# Side-chain changes in an antibody against a pentapeptide repeat protein

The target was a pentapeptide repeat-containing protein from Paenibacillaceae: MANRDVRLALWSGTNFTGRRILFRRGGVAVRDLGAFRFDNVLSSFRLRNVVQSSQVTLVLFSRINFQGSFRVFRGSQNVANLGNFNFNNVTSSFILVGRNLTNLEIALIQSTGRPPRDILIIRQ

The starting binder was an antibody Fv: VH: QVQLVQSGAEVKKPGASVKVSCKAFGYTFTSYLIHWVRQAPGQGLEWVGWINPKRGNTNYAQKFQGRVTMTRDTSISTAYMELSRLRSDDTAVYYCARFDIGELRMDIWGQGTMVTVSS VL: DIQMTQSPSSVSASVGDRVTIACRASESISKFLNWYQQRPGKAPQLLIYAASTLASGVPSRFSGSGSGTDFTLTINSLQPEDFATYYCQQVAVVPLTFGGGTKLEIK

Computed backbone of the complex, before any changes:
């Protein structure tokens, strides 16, 4: 599918403020945001599929390697304050994919510690 | 050549426990989930849960939470399902099935184990 | 939980007939639907996954279609070995759930 059409911008502060990290190369799985000095600081984000707006899923996880509690965001959207989801400054890993990722698939990711097979970019 | 072979039929009284085994042949046991599915006589299929043989972690249907325990022994490529506090409506054929996590399917099934609960 | 409703619960047909079996999900499951065949006294066997993809070794007379909530299994030109019970299964959410089954009998 069109994983190359997804874009993600992450900010350390609410309302798109502070340090920013961009993911422009499509779908990605990040096992440890600590490698970006972004562990437990994520506060806001902009999520896009620039071709098919509804065909994107972002899953934020509270522990590395896709473990712990999680929050799921489906479709292109801006979230100015992750505190509204009880997830401000909590994120340690995430999965970004250019399609709907089902709740079964998320349970399997947590069971195995492996991202979906159709994500080609996996970051430490 | 790929197959799952289950333990034999069991007859139990209410209140007892049963443990069913499922031995894998012809594939890497730790690369696939094992699901358990049951079928009461003349009835349809009901999902019980899964075990990840590599990590040993499980996911149970809420109906069975607190009564089912799934385990495995990777050294003999065998999965187990134990059901406790049996009652007559637990009478069923219990199947293990290999689950391909990439394709989301139960592609290989054991032959089934009949568990009969009667007083 | 997602409820899966199959219809009809049984059907009588003759060798050579075309048979269509329906499966409906209580909420959208996209294409995350499998079909299984169960012959009397045997374990289920996978026929179709991802709504329309035939499993290895399954004859081309079997086909699956649908997306969202409404799905169909079609058997063209029934053979004697096709008289069995057929189950749909959703694989979109936990718990995994099956339809109630459709028993296909010889007329």
């Amino acid at each position: 599918m069109a994983n190359r059409d997804v874009r993600l911008a992450l900010w350390s502060g609410t309302n798109f403020t502070g340090r920013r990290i961009l993911f422009r190369r499509g779908g990605v799985a990040v096992r440890d945001l600590g490698a970006f000095r972004f562990d437990n600081v994520l506060s806001s984000f902009r999520l896009r599929n620039v071709v098919q707006s509804s065909q994107v899923t972002l899953v934020l996880f509270s522990r590395i390697n896709f473990q712990g509690s999680f929050r799921v965001f489906r479709g292109s959207q801006n979230v100015a304050n992750l505190g509204n989801f009880n997830f401000n400054n909590v994120t340690s890993s995430f999965i970004l994919v250019g399609r709907n990722l089902t709740n079964l698939e998320i349970a399997l990711i947590q069971s195995t510690g492996r991202p979906p097979r159709d994500i080609l970019i996996i970051r430490q | 050549q790929v197959q799952l072979v289950q333990s034999g039929a069991e007859v139990k009284k209410p209140g007892a426990s049963v443990k069913v085994s499922c031995k894998a042949f012809g594939y890497t046991f730790t690369s696939y989930l094992i699901h358990w599915v049951r079928q009461a006589p003349g009835q349809g299929l009901e999902w019980v849960g899964w075990i990840n043989p590599k990590r040993g972690n499980t996911n149970y249907a809420q109906k069975f939470q607190g009564r089912v325990t799934m385990t495995r022994d990777t050294s003999i490529s065998t999965a187990y399902m134990e059901l406790s506090r049996l009652r007559s409506d637990d009478t069923a054929v219990y199947y293990c099935a290999r689950f391909d996590i990439g394709e989301l399917r139960m592609d290989i099934w054991g032959q089934g184990t009949m568990v009969t609960v009667s007083s | 939980d997602i409820q899966m409703t199959q219809s009809p619960s049984s059907v009588s047909a003759s060798v050579g007939d075309r048979v269509t079996i329906a499966c409906r999900a209580s909420e959208s499951i996209s294409k995350f639907l499998n079909w299984y065949q169960q012959r009397p006294g045997k374990a289920p066997q996978l026929l179709i996954y991802a709504a329309s993809t035939l499993a290895s070794g399954v004859p081309s007379r079997f086909s699956g279609s649908g997306s969202g909530t409404d799905f169909t299994l079609t058997i063209n030109s029934l053979q004697p070995e096709d008289f069995a019970t057929y189950y749909c299964q959703q694989v979109a959410v936990v718990p995994l759930t099956f339809g109630g089954g459709t028993k296909l009998e010889i007329k």

The site centered on a target helix running from Asn103 to Thr112, with Thr102 and Arg117 in nearby loops. It offered a hydrophobic patch of Leu104, Ala107 and Leu108, bordered by polar groups.

Binder residues are labeled heavy or light, and numbering is sequential along each chain. All structures and binding effects described here were computed, not measured. Each step was compared with the baseline, the best design up to that point.

## 1. Heavy R55N + I101G

Heavy Arg55 hydrogen-bonded to the backbone of target Gln110 and Ser111 and lay against Ser111 and Thr112, while heavy Ile101 touched target Leu108. With both changed, predicted binding was far weaker, and no reliable pose emerged. The shorter side chains probably lost reach and hydrophobic surface, though their separate costs were unknown.

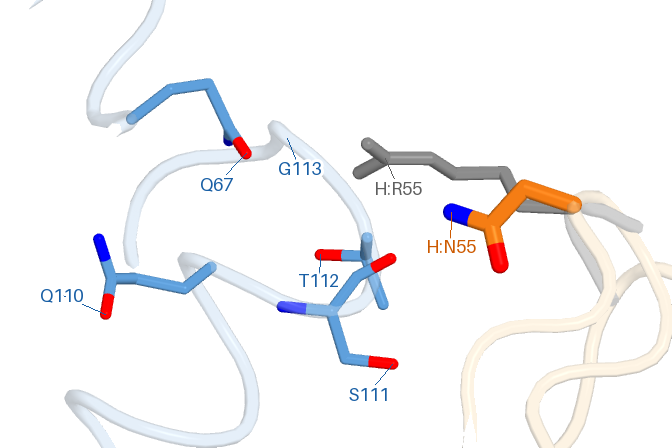
Heavy R55N is overlaid on the baseline pose, with the old side chain gray, the new one orange, and target Gln67 and Gln110 to Gly113 blue. Only one of the repeated predictions is pictured each time, with dashes for its possible hydrogen bonds; some don't hold up in repeat predictions, and the text doesn't count them.

## 2. Heavy W50Y

Heavy Trp50 covered target Leu104, Ala107 and Leu108. Tyrosine in its place made predicted binding much weaker and left the pose uncertain. A smaller ring with a polar hydroxyl may have suited this hydrophobic patch poorly.

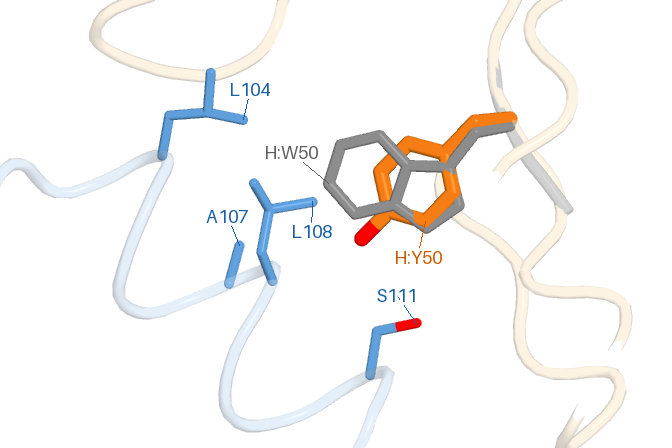
Heavy W50Y is overlaid on the baseline pose beside target Leu104, Ala107, Leu108 and Ser111.

## 3. Heavy N52L + L104M

Heavy Asn52 hydrogen-bonded to the backbone of target Ser111, and heavy Leu104 rested on target Glu105. The pair of changes gave far weaker predicted binding, without a dependable pose. Leucine's inability to form that hydrogen bond was a plausible cause, but methionine could also have contributed.

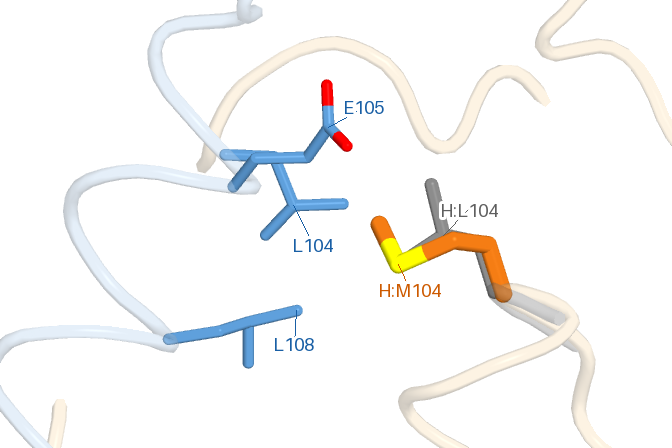
Heavy L104M is overlaid on the baseline pose near target Leu104, Glu105 and Leu108.

## 4. Heavy S31K

Heavy Ser31 had no consistent contact with the target. Predicted binding was essentially unchanged with lysine, and the change was not kept. Lysine found no lasting partner either, suggesting that this position lay outside the interface.

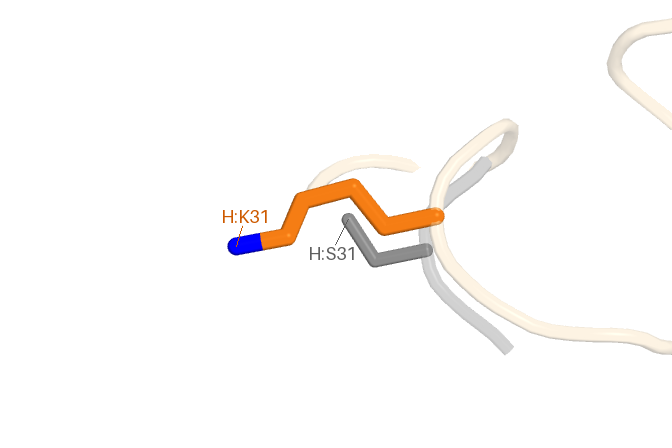
Heavy S31K is shown with no target residue close enough to draw.

## 5. Heavy W50H + D100E

Heavy Trp50 lay across the hydrophobic patch, and heavy Asp100 formed a salt bridge with target Arg117. Predicted binding became much weaker, and the antibody could not be placed reliably. Glutamate kept the charge, so the smaller, more polar histidine seemed the likelier cause, although neither change was tested alone.

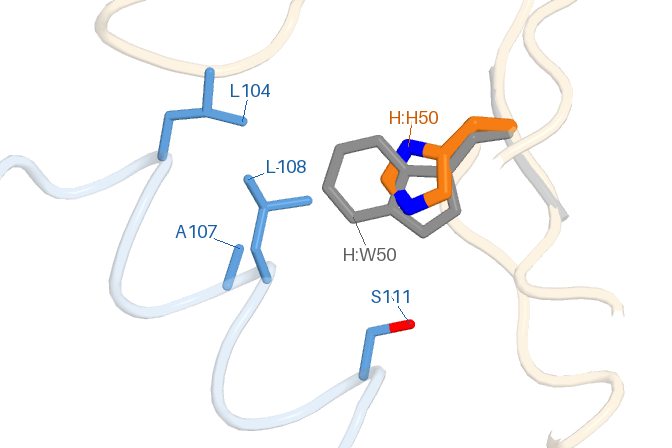
Heavy W50H is overlaid on the baseline pose beside target Leu104, Ala107, Leu108 and Ser111.

## 6. Heavy G102Y + L104W

Heavy Gly102 only grazed target Arg117, while heavy Leu104 contacted target Glu105. With aromatics at both positions, predicted binding was far weaker. No trustworthy pose was available to explain it, though two bulky rings may have crowded the CDR-H3 loop.

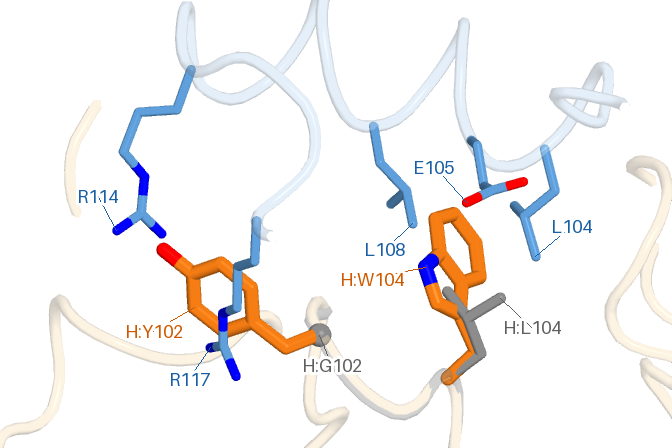
Heavy G102Y + L104W is overlaid on the baseline pose near target Leu104, Glu105, Leu108, Arg114 and Arg117.

## 7. Heavy G102E

Heavy Gly102, at the fringe of target Arg117, next became glutamate. Predicted binding was stronger, and this variant replaced the starting design as the baseline. Heavy Glu102 lay along Arg117 and formed a salt bridge with it. The charge pairing apparently outweighed the loss of packing between heavy Leu104 and target Glu105.

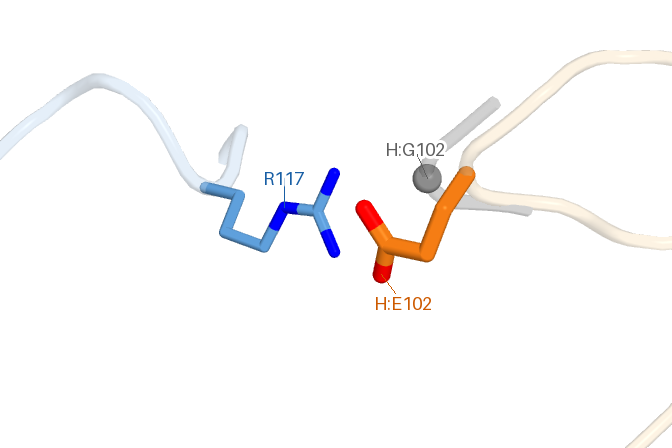
Heavy G102E is shown with target Arg117.

## 8. Light V93D

Light Val93 made only glancing contact with target Asn103 and Leu104. Aspartate gave stronger predicted binding and was carried forward. It sat against Asn103 and hydrogen-bonded to it, although light Val94 lost its contact with target Leu104. A polar partner probably suited the asparagine's amide better than valine had.

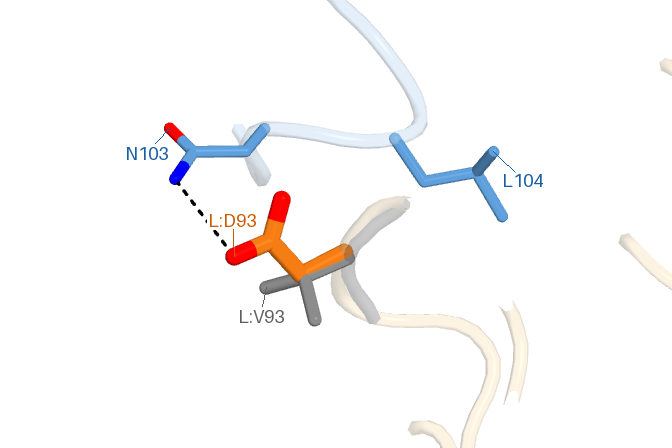
Light V93D is shown with target Asn103 and Leu104.

## 9. Heavy W50F + light L96I

Heavy Trp50 spanned the hydrophobic patch, where light Leu96 also met target Leu104. Together the changes made predicted binding weaker. Light Ile96 kept its contact, while heavy Phe50 touched target Leu108 and Ser111 but no longer Leu104 or Ala107. Reduced coverage of the patch was a likely reason, though isoleucine's share was unresolved.

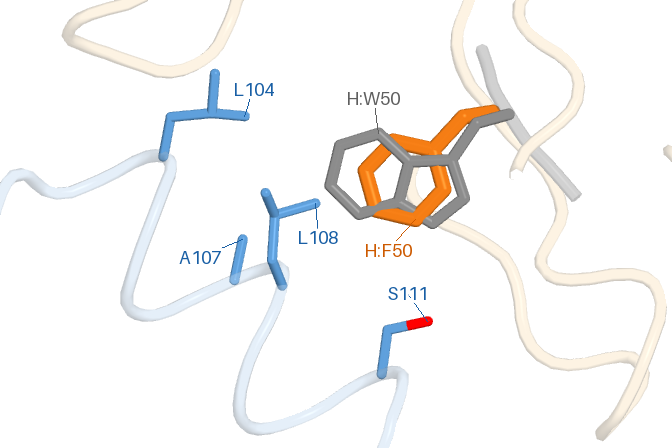
Heavy W50F is shown with target Leu104, Ala107, Leu108 and Ser111.

## 10. Heavy W50V

Heavy Trp50, still over target Leu104, Ala107 and Leu108, was changed to valine. Much weaker predicted binding followed, with no reliable pose. Hydrophobicity alone seemed insufficient, and the position probably needed the broad face of the indole ring.

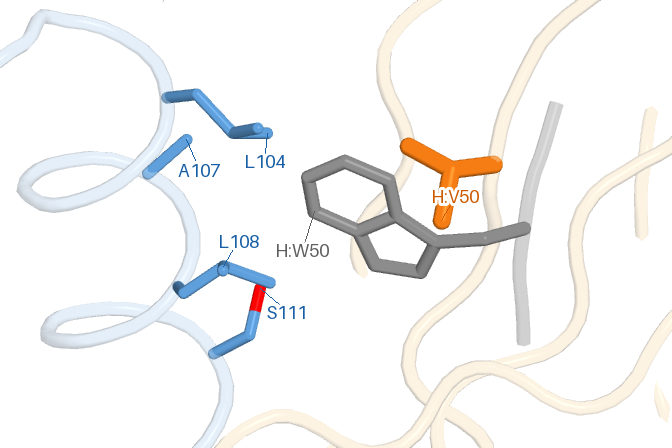
Heavy W50V is shown with target Leu104, Ala107, Leu108 and Ser111.

## 11. Heavy L104F + light D93K

Heavy Leu104 now only brushed target Leu104, Glu105 and Leu108, while light Asp93 hydrogen-bonded to target Asn103. Predicted binding came out weaker. Heavy Phe104 settled against target Glu105 and Leu108, but light Lys93 lost the hydrogen bond and scarcely reached Asn103, and light Val91 lost contact with target Leu104. The light-chain losses may have outweighed any benefit from the ring.

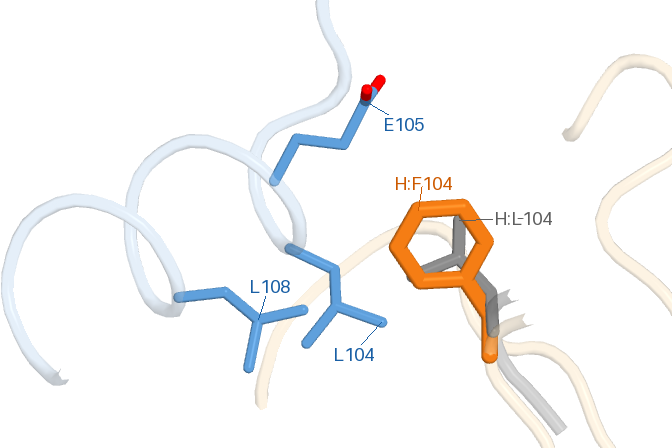
Heavy L104F is shown with target Leu104, Glu105 and Leu108.

## 12. Heavy F99L

Heavy Phe99 pressed against target Leu108. With leucine there, predicted binding was weaker. The smaller side chain hardly reached Leu108, suggesting that the ring's length was needed to close the gap.

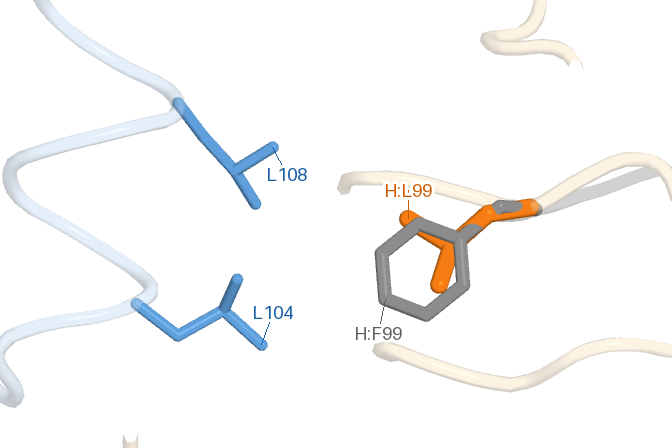
Heavy F99L is shown with target Leu104 and Leu108.

## 13. Heavy L33A

Heavy Leu33 had only marginal contact with target Leu108 and Ser111. Trimming it to alanine made predicted binding far weaker. Alanine had no consistent target contact, but so small a loss did not explain the outcome. The leucine may have supported neighboring binder side chains.

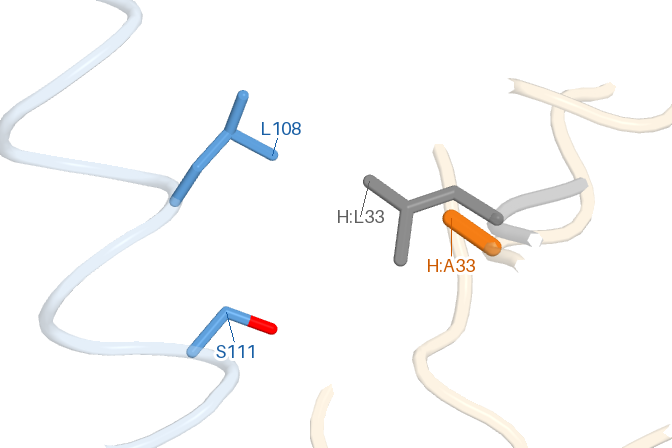
Heavy L33A is shown with target Leu108 and Ser111.

## 14. Heavy L104Y + light F32H

Heavy Leu104 sat loosely near target Leu104, Glu105 and Leu108, and light Phe32 rested on target Thr102. Predicted binding was stronger, and both changes entered the baseline.

Heavy Tyr104 lay against target Glu105 and Leu108 and hydrogen-bonded to Glu105, while light His32 kept the Thr102 contact. Heavy Trp50 gained packing and a hydrogen bond with target Ser111, whereas heavy Ile101 and light Val91 lost their contacts with target Leu108 and Leu104, respectively. Tyrosine's ring and hydroxyl plausibly suited this partly polar surface, but neither change could be credited alone.

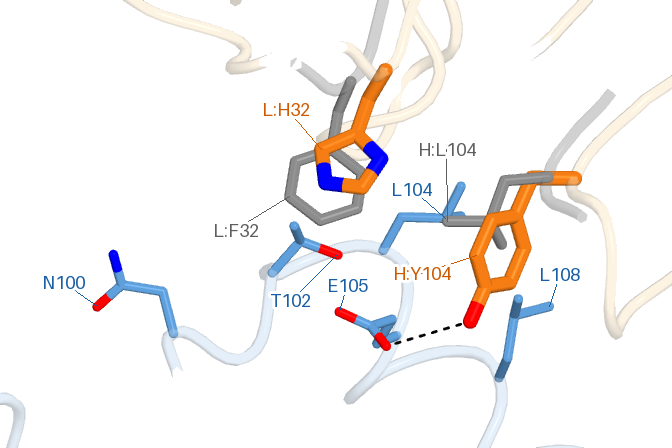
Heavy L104Y + light F32H is shown with target Asn100, Thr102, Leu104, Glu105 and Leu108.

## 15. Heavy W50H + F99Y

Heavy Trp50 now engaged both the hydrophobic patch and target Ser111, and heavy Phe99 touched target Leu108. Changing both left predicted binding far weaker and the pose uncertain. More polar rings were probably poor partners for the target's leucines, though their effects were not separated.

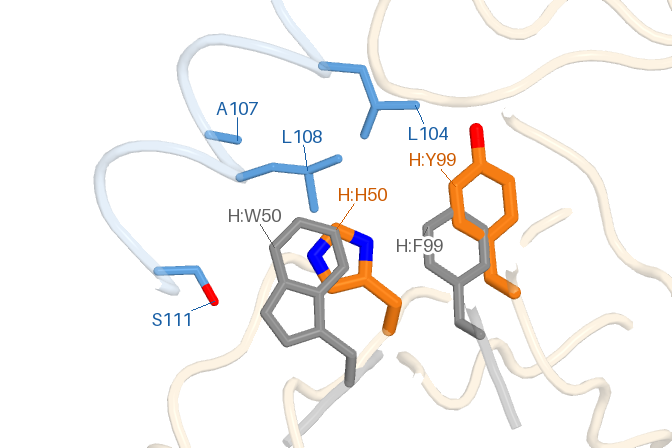
Heavy W50H + F99Y is shown with target Leu104, Ala107, Leu108 and Ser111.

## 16. Light A92R

The backbone of light Ala92 hydrogen-bonded to that of target Asn103 and Leu104. Arginine produced weaker predicted binding, so the baseline stood. Light Arg92 kept those bonds and reached target Thr102, while light Asp93 regained a hydrogen bond to target Asn103 that had lapsed in the baseline. These contacts did not account for the decline.

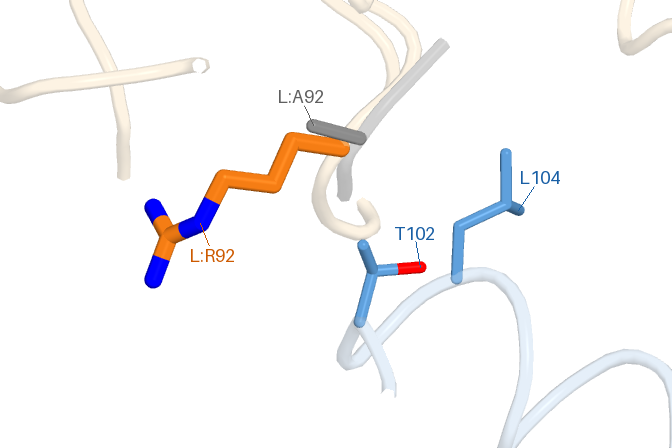
Light A92R is shown with target Thr102 and Leu104.

## The resulting design and what the target favored

The best design came from step 14 and carried heavy G102E + L104Y and light F32H + V93D. Its predicted binding was far stronger than that of the starting design, and its interface was modelled with confidence.

Its sequence was: VH: QVQLVQSGAEVKKPGASVKVSCKAFGYTFTSYLIHWVRQAPGQGLEWVGWINPKRGNTNYAQKFQGRVTMTRDTSISTAYMELSRLRSDDTAVYYCARFDIEEYRMDIWGQGTMVTVSS VL: DIQMTQSPSSVSASVGDRVTIACRASESISKHLNWYQQRPGKAPQLLIYAASTLASGVPSRFSGSGSGTDFTLTINSLQPEDFATYYCQQVADVPLTFGGGTKLEIK

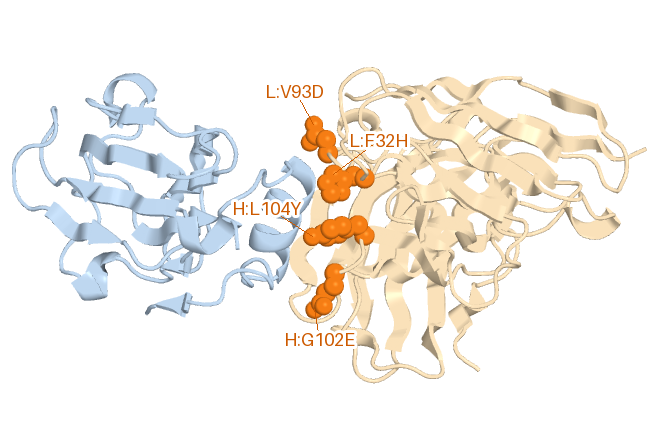
The final complex is shown with the target pale blue, the binder pale orange, and side chains that differ from the start as orange spheres.

The predictions favored large hydrophobic side chains over the target helix: heavy Trp50 across Leu104, Ala107 and Leu108, heavy Phe99 on Leu108, and light Leu96 on Leu104, with heavy Leu33 retained nearby. At the end of the helix, polar heavy Asn52, Arg55 and Asn57 held the backbone around target Ser111. At its start, light Ala92 bonded through its own backbone and fared better than arginine.

Around this core, the predictions favored matched polar partners: glutamate at heavy 102 for target Arg117 and aspartate at light 93 for target Asn103. Tyrosine at heavy 104, facing target Glu105, was favored together with histidine at light 32, facing target Thr102.

They argued against replacing heavy Trp50 or shrinking heavy Phe99 or Leu33. Less certainly, because the changes came in pairs, they also disfavored removing the partners of the Ser111 backbone, placing lysine at light 93, or putting bulky rings at both heavy 102 and 104.